Side-chain changes at the interface of a nanobody with a DUF5678 protein

The binding site on this DUF5678 domain-containing protein from Cyanophyceae poses a mixed chemical problem. It combines a largely polar N-terminal loop with strands and helices that bear aliphatic and aromatic side chains, so a binder must cover nonpolar surface while replacing the hydrogen bonds that buried polar groups lose with water.

The target sequence is: MTDSISQEQAQEMLRWLNKNRDTVLDLYKNQYIAYNEKGVIAHGENLQNVLEEANTTNQEFVIYLVPSCRYSIQILPIQV

The starting nanobody (VHH) sequence is: EVQLVESGGGLVQAGGSLRLSCVASGIGADLLQMAWYRQPPGNERDWVATIIDDYTKYADSVKGRFTVSRDNAKNTLYLQMNSLEPEDTATYYCWDAQRDIWGQGTLVTVSS

Predicted structure:
């Protein structure tokens, strides 16, 4: 199965990440997170474990690898 | 500092295929968290695909037709585009999400 989302979902997820950037950096630095417009649904240092956990929720999500330090305001895997 | 240079764009007929390349250069280039975007003429820049390590995700509009991949030995990101449609006409950009760096773009024109 090919994993995909709509442009509108991608925009909503980007907005969530921008609004919550400081919290995400504080809680999850150097971790993968699976998140959507409602929040983080899984996180961890092992990508496969994060994918497996997030997939059990039947929610749409994107993966983001949280950096160890803050970049500029546009550090996002999906951008409109 | 890292620089990204896209190439491989051009004119192609509908139904055809094209492979875009994004070559990263500079100290620290790793292509770990990258994306492809495109800007159709007169429109905003749209997300196309993301690759993080081995994880990939695609926009619904390109699902099943486009494939993103990475060759770490060459520091190169690829976008394989198949079954091209006129609606795929755009300037395509690669983006390094870790460093917030964009390439200059490569134009793809799909004729009917």
């Amino acid at each position: 199965m090919t994993d995909s989302i709509s442009q509108e979902q991608a925009q909503e997820m980007l907005r969530w990440l921008n609004k919550n950037r400081d919290t995400v950096l504080d809680l999850y630095k150097n971790q993968y997170i699976a998140y959507n417009e409602k929040g983080v649904i899984a996180h961890g240092e092992n990508l496969q474990n994060v994918l497996e956990e997030a997939n059990t929720t039947n929610q749409e999500f994107v993966i983001y690898l949280v950096p160890s330090c803050r970049y500029s305001i546009q550090i996002l895997p999906i951008q409109v | 500092e890292v620089q990204l240079v896209e190439s491989g764009g051009g004119l192609v007929q509908a139904g055809g295929s094209l492979r875009l390349s994004c070559v990263a250069s500079g100290i620290g280039a790793d292509l770990l968290q990258m994306a492809w975007y495109r800007q159709p003429p007169g429109n905003e820049r749209d997300w196309v695909a993301t690759i993080i390590d081995d994880y990939t995700k695609y926009a619904d509009s390109v699902k099943g037709r486009f494939t993103v991949s990475r060759d770490n030995a060459k520091n190169t990101l690829y976008l394989q585009m198949n079954s091209l449609e006129p609606e795929d006409t755009a300037t395509y950009y690669c983006w390094d999400a870790q460093r917030d760096i964009w390439g200059q773009g490569t134009l793809v024109t799909v004729s009917s």

Residues are numbered sequentially along each chain, without an antibody numbering scheme. Every outcome rests on scores computed from predicted structures, and nothing is measured. Each variant is made from, and compared with, the best design so far, called the incumbent.

In the starting model, binder residues K57, Y58 and D60 lie along the target's N-terminal loop, with framework residue W47 against target I5 and A10. Binder I52 and Y55 in CDR2 meet target I63, and Q33 in CDR1 hydrogen-bonds to the backbone of target L65.

The first variant, Y58R/A59V in CDR2, gives a large predicted gain and becomes the incumbent. R58 keeps the backbone hydrogen bonds to target D3 and I5 and adds a salt bridge to D3. V59 rests against target Q7, which alanine only grazed, and binder Q98 gains contact with target P67. Both charge pairing and fuller packing plausibly help, but their shares cannot be separated.

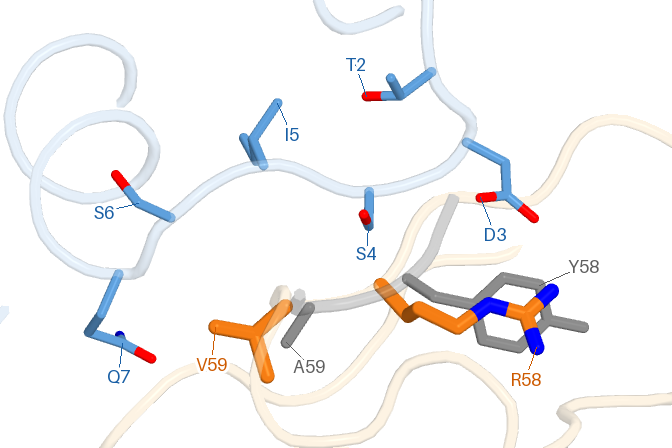
Y58R/A59V is shown beside target residues T2 to Q7, with old side chains in gray, new ones in orange and target residues in blue. Throughout, dashed lines are the polar contacts of just the one model drawn; the discussion ignores those that don't recur across predictions.

T56N/W95Y is level with the incumbent by the score and is not retained. Position 56 in CDR2 only brushes target D3 with either side chain. In CDR3, tyrosine gives up the tryptophan's packing against target L76 and P77, while binder Y55 gains a hydrogen bond to the backbone of target I63. These effects may cancel, or each may be small.

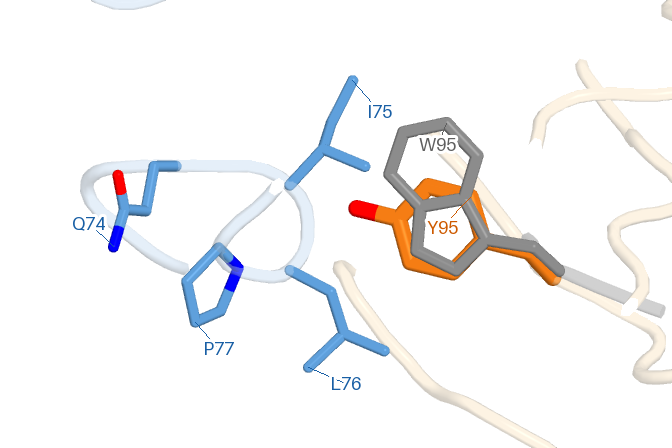
W95Y is shown with target Q74, I75, L76 and P77.

D53E/V59A is strongly disfavored by the calculation. In the incumbent, D53 of CDR2 scarcely reaches target L47, and V59 lies against target Q7. The variant has no reliably predicted binding geometry. Shortening residue 59 presumably sacrifices its packing, but the longer acid at 53 may also contribute.

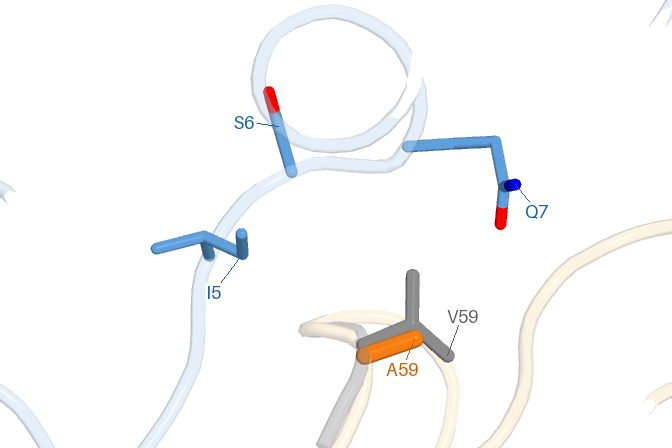
V59A is overlaid on the earlier design's pose, near target I5, S6 and Q7.

I52V is superior by the score and is carried forward. Valine, one carbon smaller, still contacts target Y32 and I63. Binder Y55 gains a hydrogen bond to the backbone of target F61, and binder D60 packs against target S4, while contacts with target P67, L76 and P77 are lost. A smaller nonpolar residue may let CDR2 settle more closely against the strand.

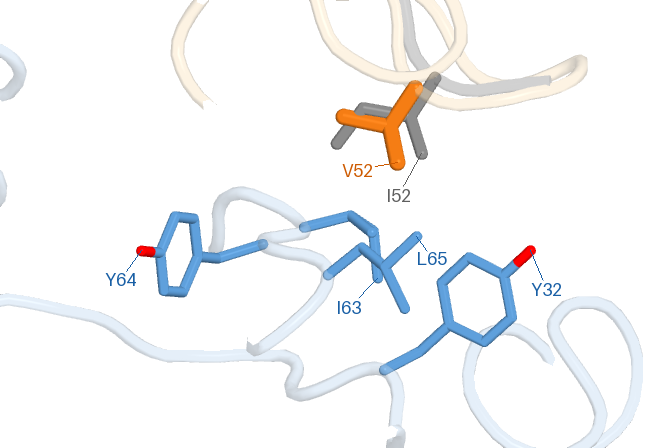
I52V is shown with target Y32, I63, Y64 and L65.

Q33W/K57N produces a large predicted loss. Binder Q33 had packed against target Y64 and L65 and bonded to the L65 backbone. Binder K57 had bonded to the backbone of target T2 and F61 and formed a salt bridge with target E60. Asparagine lacks lysine's reach and charge, and tryptophan is much bulkier than glutamine. Either could explain why the nanobody can no longer be placed with confidence.

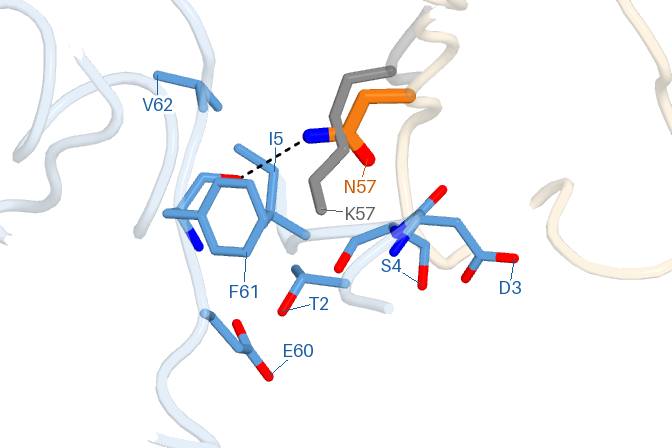
K57N is shown among target T2 to I5 and E60 to V62.

Q98L leaves the score essentially unchanged, and the incumbent stays. Leucine at this CDR3 position packs against target L65, whereas glutamine only skimmed target L65, P67 and Y71. The added nonpolar contact appears to be worth little here.

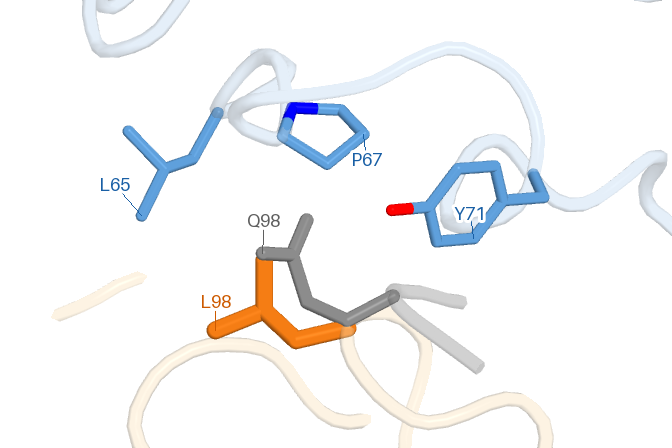
Q98L is shown with target L65, P67 and Y71.

The calculation heavily disfavors Q33K/Q98F. No dependable pose emerges, so the new contacts are unknown. Lysine replaces a neutral amide that bonded to the target L65 backbone, and burying its charge could be costly. The tolerance of leucine at 98 points toward position 33, although phenylalanine is not tested alone.

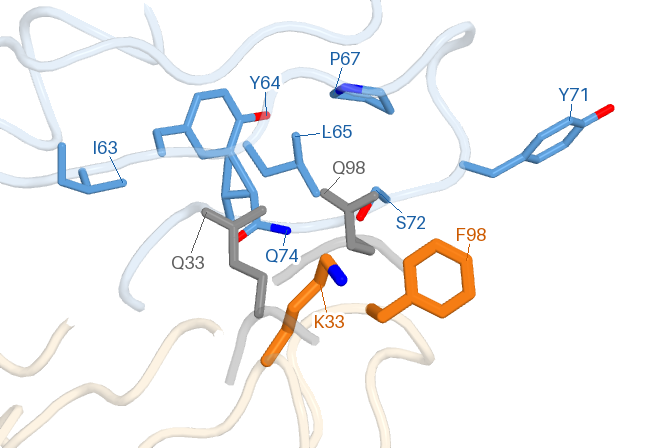
Q33K/Q98F is shown with target residues including Y64, L65, P67 and Y71.

Q33S/K57Q is far inferior by the score. S33 still touches target L65 but loses the backbone hydrogen bond and the packing against target Y64. Q57 bonds to the backbone of target F61 and I63, but gives up lysine's salt bridge to target E60 and its contacts with the N-terminal loop. Binder D46 and W47 also lose interactions with target Q7, suggesting a loosening that extends beyond the changed residues.

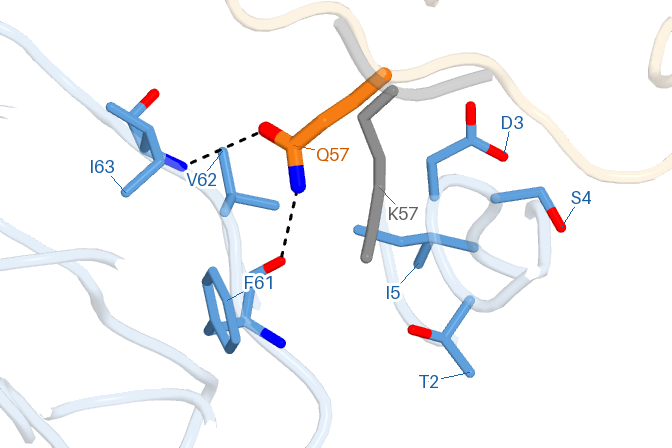
K57Q is shown with target T2 to I5 and F61 to I63.

Y55F/V59L brings neither a predicted gain nor a loss and is set aside. F55 lacks the tyrosine's hydrogen bond to the target F61 backbone, but packs against target F61 and V62 as well as L51 and I63. L59 reaches target S6 in addition to Q7, while neighboring binder D60 loses its hold on target S4. Broader packing seems to offset the lost polar contacts.

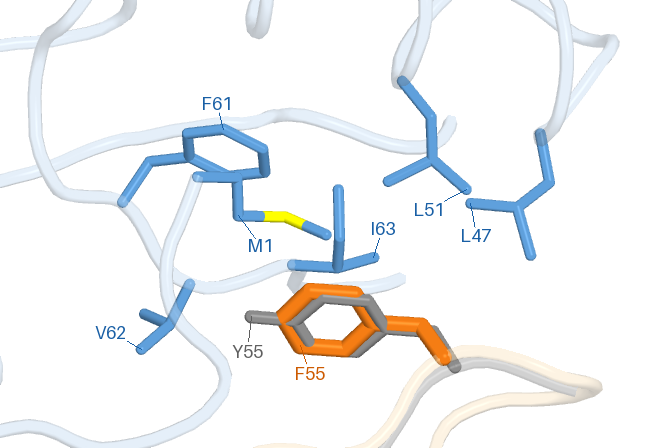
Y55F is shown with target residues including L51, F61, V62 and I63.

With Q33Y/R58Y, the predicted loss is large, and the binding geometry becomes uncertain. Tyrosine at 58 cannot form the salt bridge to target D3, and at 33 it puts a rigid ring where the amide met the target L65 backbone. The starting design holds a pose with Y58, which casts suspicion on Q33Y without isolating it.

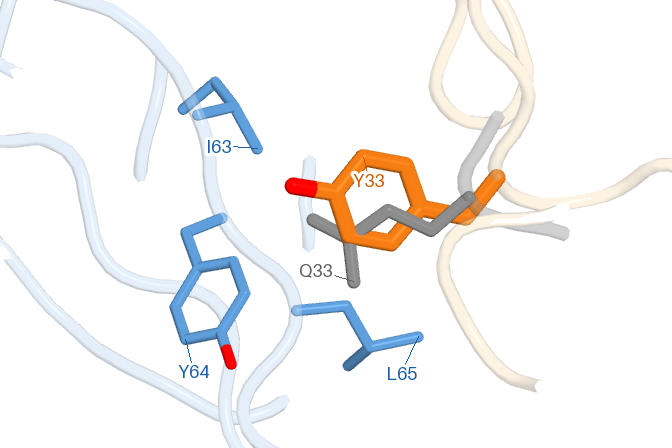
Q33Y is shown beside target I63, Y64 and L65.

V52E is strongly disfavored by the calculation, which finds no convincing placement for it. Valine sat against target Y32 and I63. A carboxylate in that largely nonpolar setting would probably shed water without finding a compensating charge.

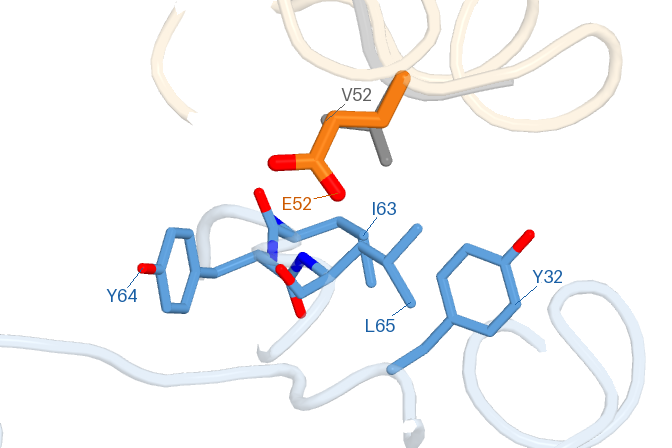
V52E is overlaid on the earlier design's pose, near target Y32 and I63 to L65.

A97Q/Q98S in CDR3 is favored by the calculation and becomes the incumbent. Alanine at 97 had no persistent contact, whereas glutamine reaches target Y64. Serine at 98 withdraws from the marginal contacts made by glutamine, and binder Y55 adds packing against target V62. The new contact with Y64 is a plausible source of the gain, though the two changes are not separated.

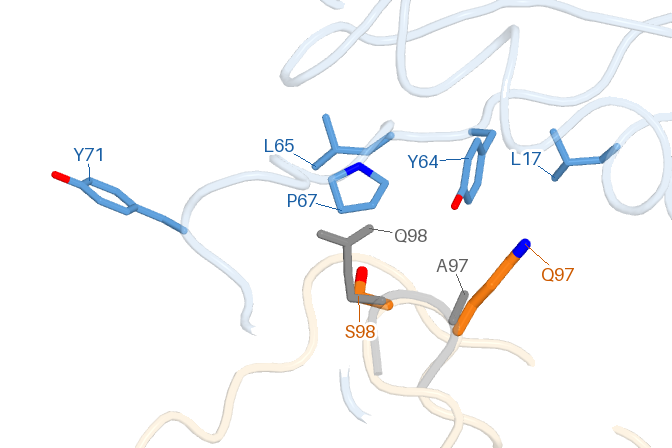
A97Q/Q98S is shown with target L17, Y64, L65, P67 and Y71.

Q33S/V52W is much inferior by the score and yields no trustworthy pose. Serine is probably too short to reproduce glutamine's bond to the target L65 backbone, and tryptophan may crowd target Y32 and I63 where valine fitted.

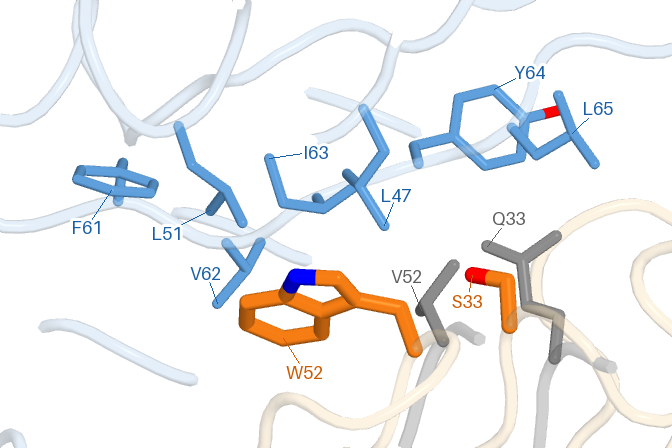
Q33S/V52W is shown with target L47, L51 and F61 to L65.

D53F gives a predicted loss. In the current incumbent, D53 hydrogen-bonds to target Y32 and lies against target L47. Phenylalanine contacts both but cannot make the hydrogen bond, and binder L32 loses its contact with target L65. The extra nonpolar surface apparently does not repay these losses.

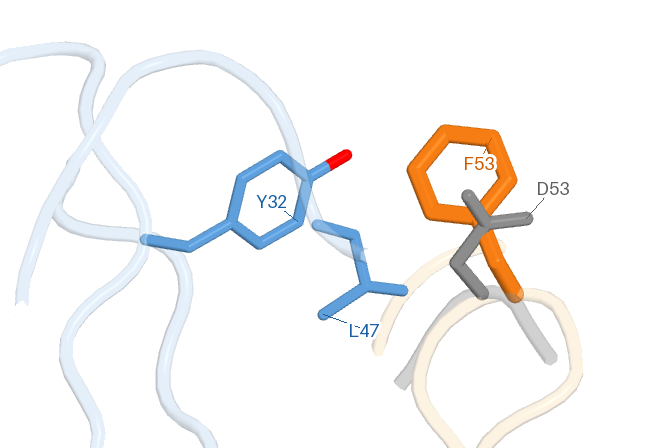
D53F is shown with target Y32 and L47.

The calculation disfavors Q33R/V52L by a wide margin and leaves the binding geometry unresolved. Arginine brings length and charge to the glutamine's site beside target Y64 and L65, while leucine changes the size and branching of the residue facing target Y32 and I63. Either change, or both, could be responsible.

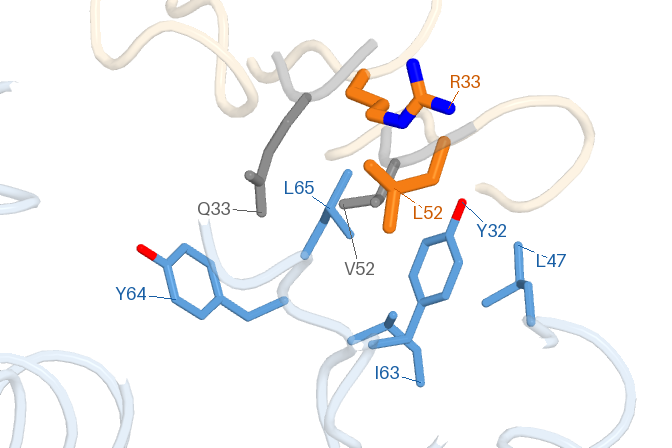
Q33R/V52L is shown with target Y32, L47 and I63 to L65.

V59A/Q97A, which restores two starting alanines, is inferior by the score. The methyl groups make only glancing contacts where valine met target Q7 and glutamine met target Y64. Binder D46 also loses contact with target Q7, and binder D53 loses its bond to target Y32. The result is consistent with a contribution from one or both of the larger side chains.

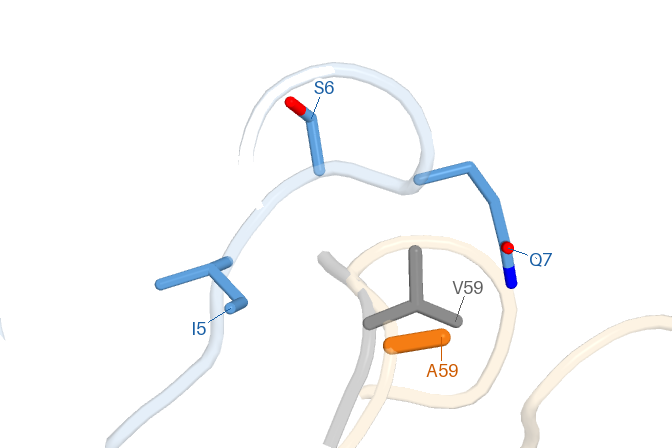
V59A is shown with target I5, S6 and Q7.

Y55L/R58Q results in a large predicted loss. L55 keeps contact with target L51 and I63 but loses target V62 and the hydrogen bond to the F61 backbone. Q58 preserves the backbone pairing with target D3 and I5 and touches T2, but forms no salt bridge. Binder K57 also loses contacts with target T2 and S4, and the bond from binder D53 to target Y32 disappears, so the cost appears to be spread across CDR2.

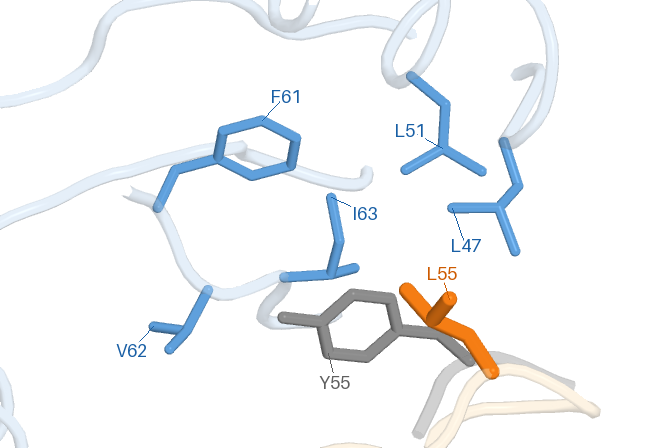
Y55L is shown with target L47, L51 and F61 to I63.

The best design overall carries I52V/Y58R/A59V/A97Q/Q98S. It is far superior to the starting nanobody by the score, and its interface is predicted with confidence.

Its sequence is: EVQLVESGGGLVQAGGSLRLSCVASGIGADLLQMAWYRQPPGNERDWVATIVDDYTKRVDSVKGRFTVSRDNAKNTLYLQMNSLEPEDTATYYCWDQSRDIWGQGTLVTVSS

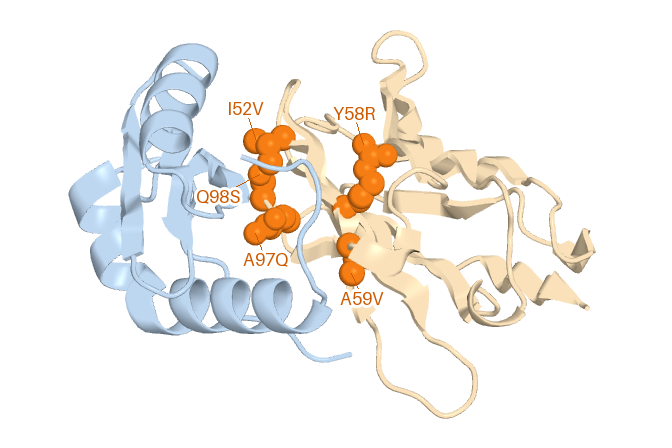
The whole final complex is shown with the target in pale blue, the binder in pale orange and the side chains that differ from the start as orange spheres.

The predictions favor a binder that engages both the target's N-terminal loop and its V62 to L65 strand, chiefly through CDR2. Along the loop, binder positions 58 and 60 pair backbone to backbone with the target, supported by framework W47. Long basic side chains at binder 57 and 58 complement target E60 and D3, and valine or leucine at 59 covers target Q7. Along the strand and its neighbors, the favored binder residues are a compact nonpolar valine at 52, a hydrogen-bonding aspartate at 53, an aromatic ring at 55, and glutamines at 33 and 97 against target Y64. Binder positions 56, 95 and 98 appear more permissive.

The clearest changes to avoid, each tested alone, are an acid at 52 and phenylalanine at 53. Every variant that replaces binder Q33 is strongly disfavored, although each also carries a second change. With the same caveat, the predictions argue against enlarging residue 52, removing the positive charge at 57 or 58, and returning residue 59 to alanine.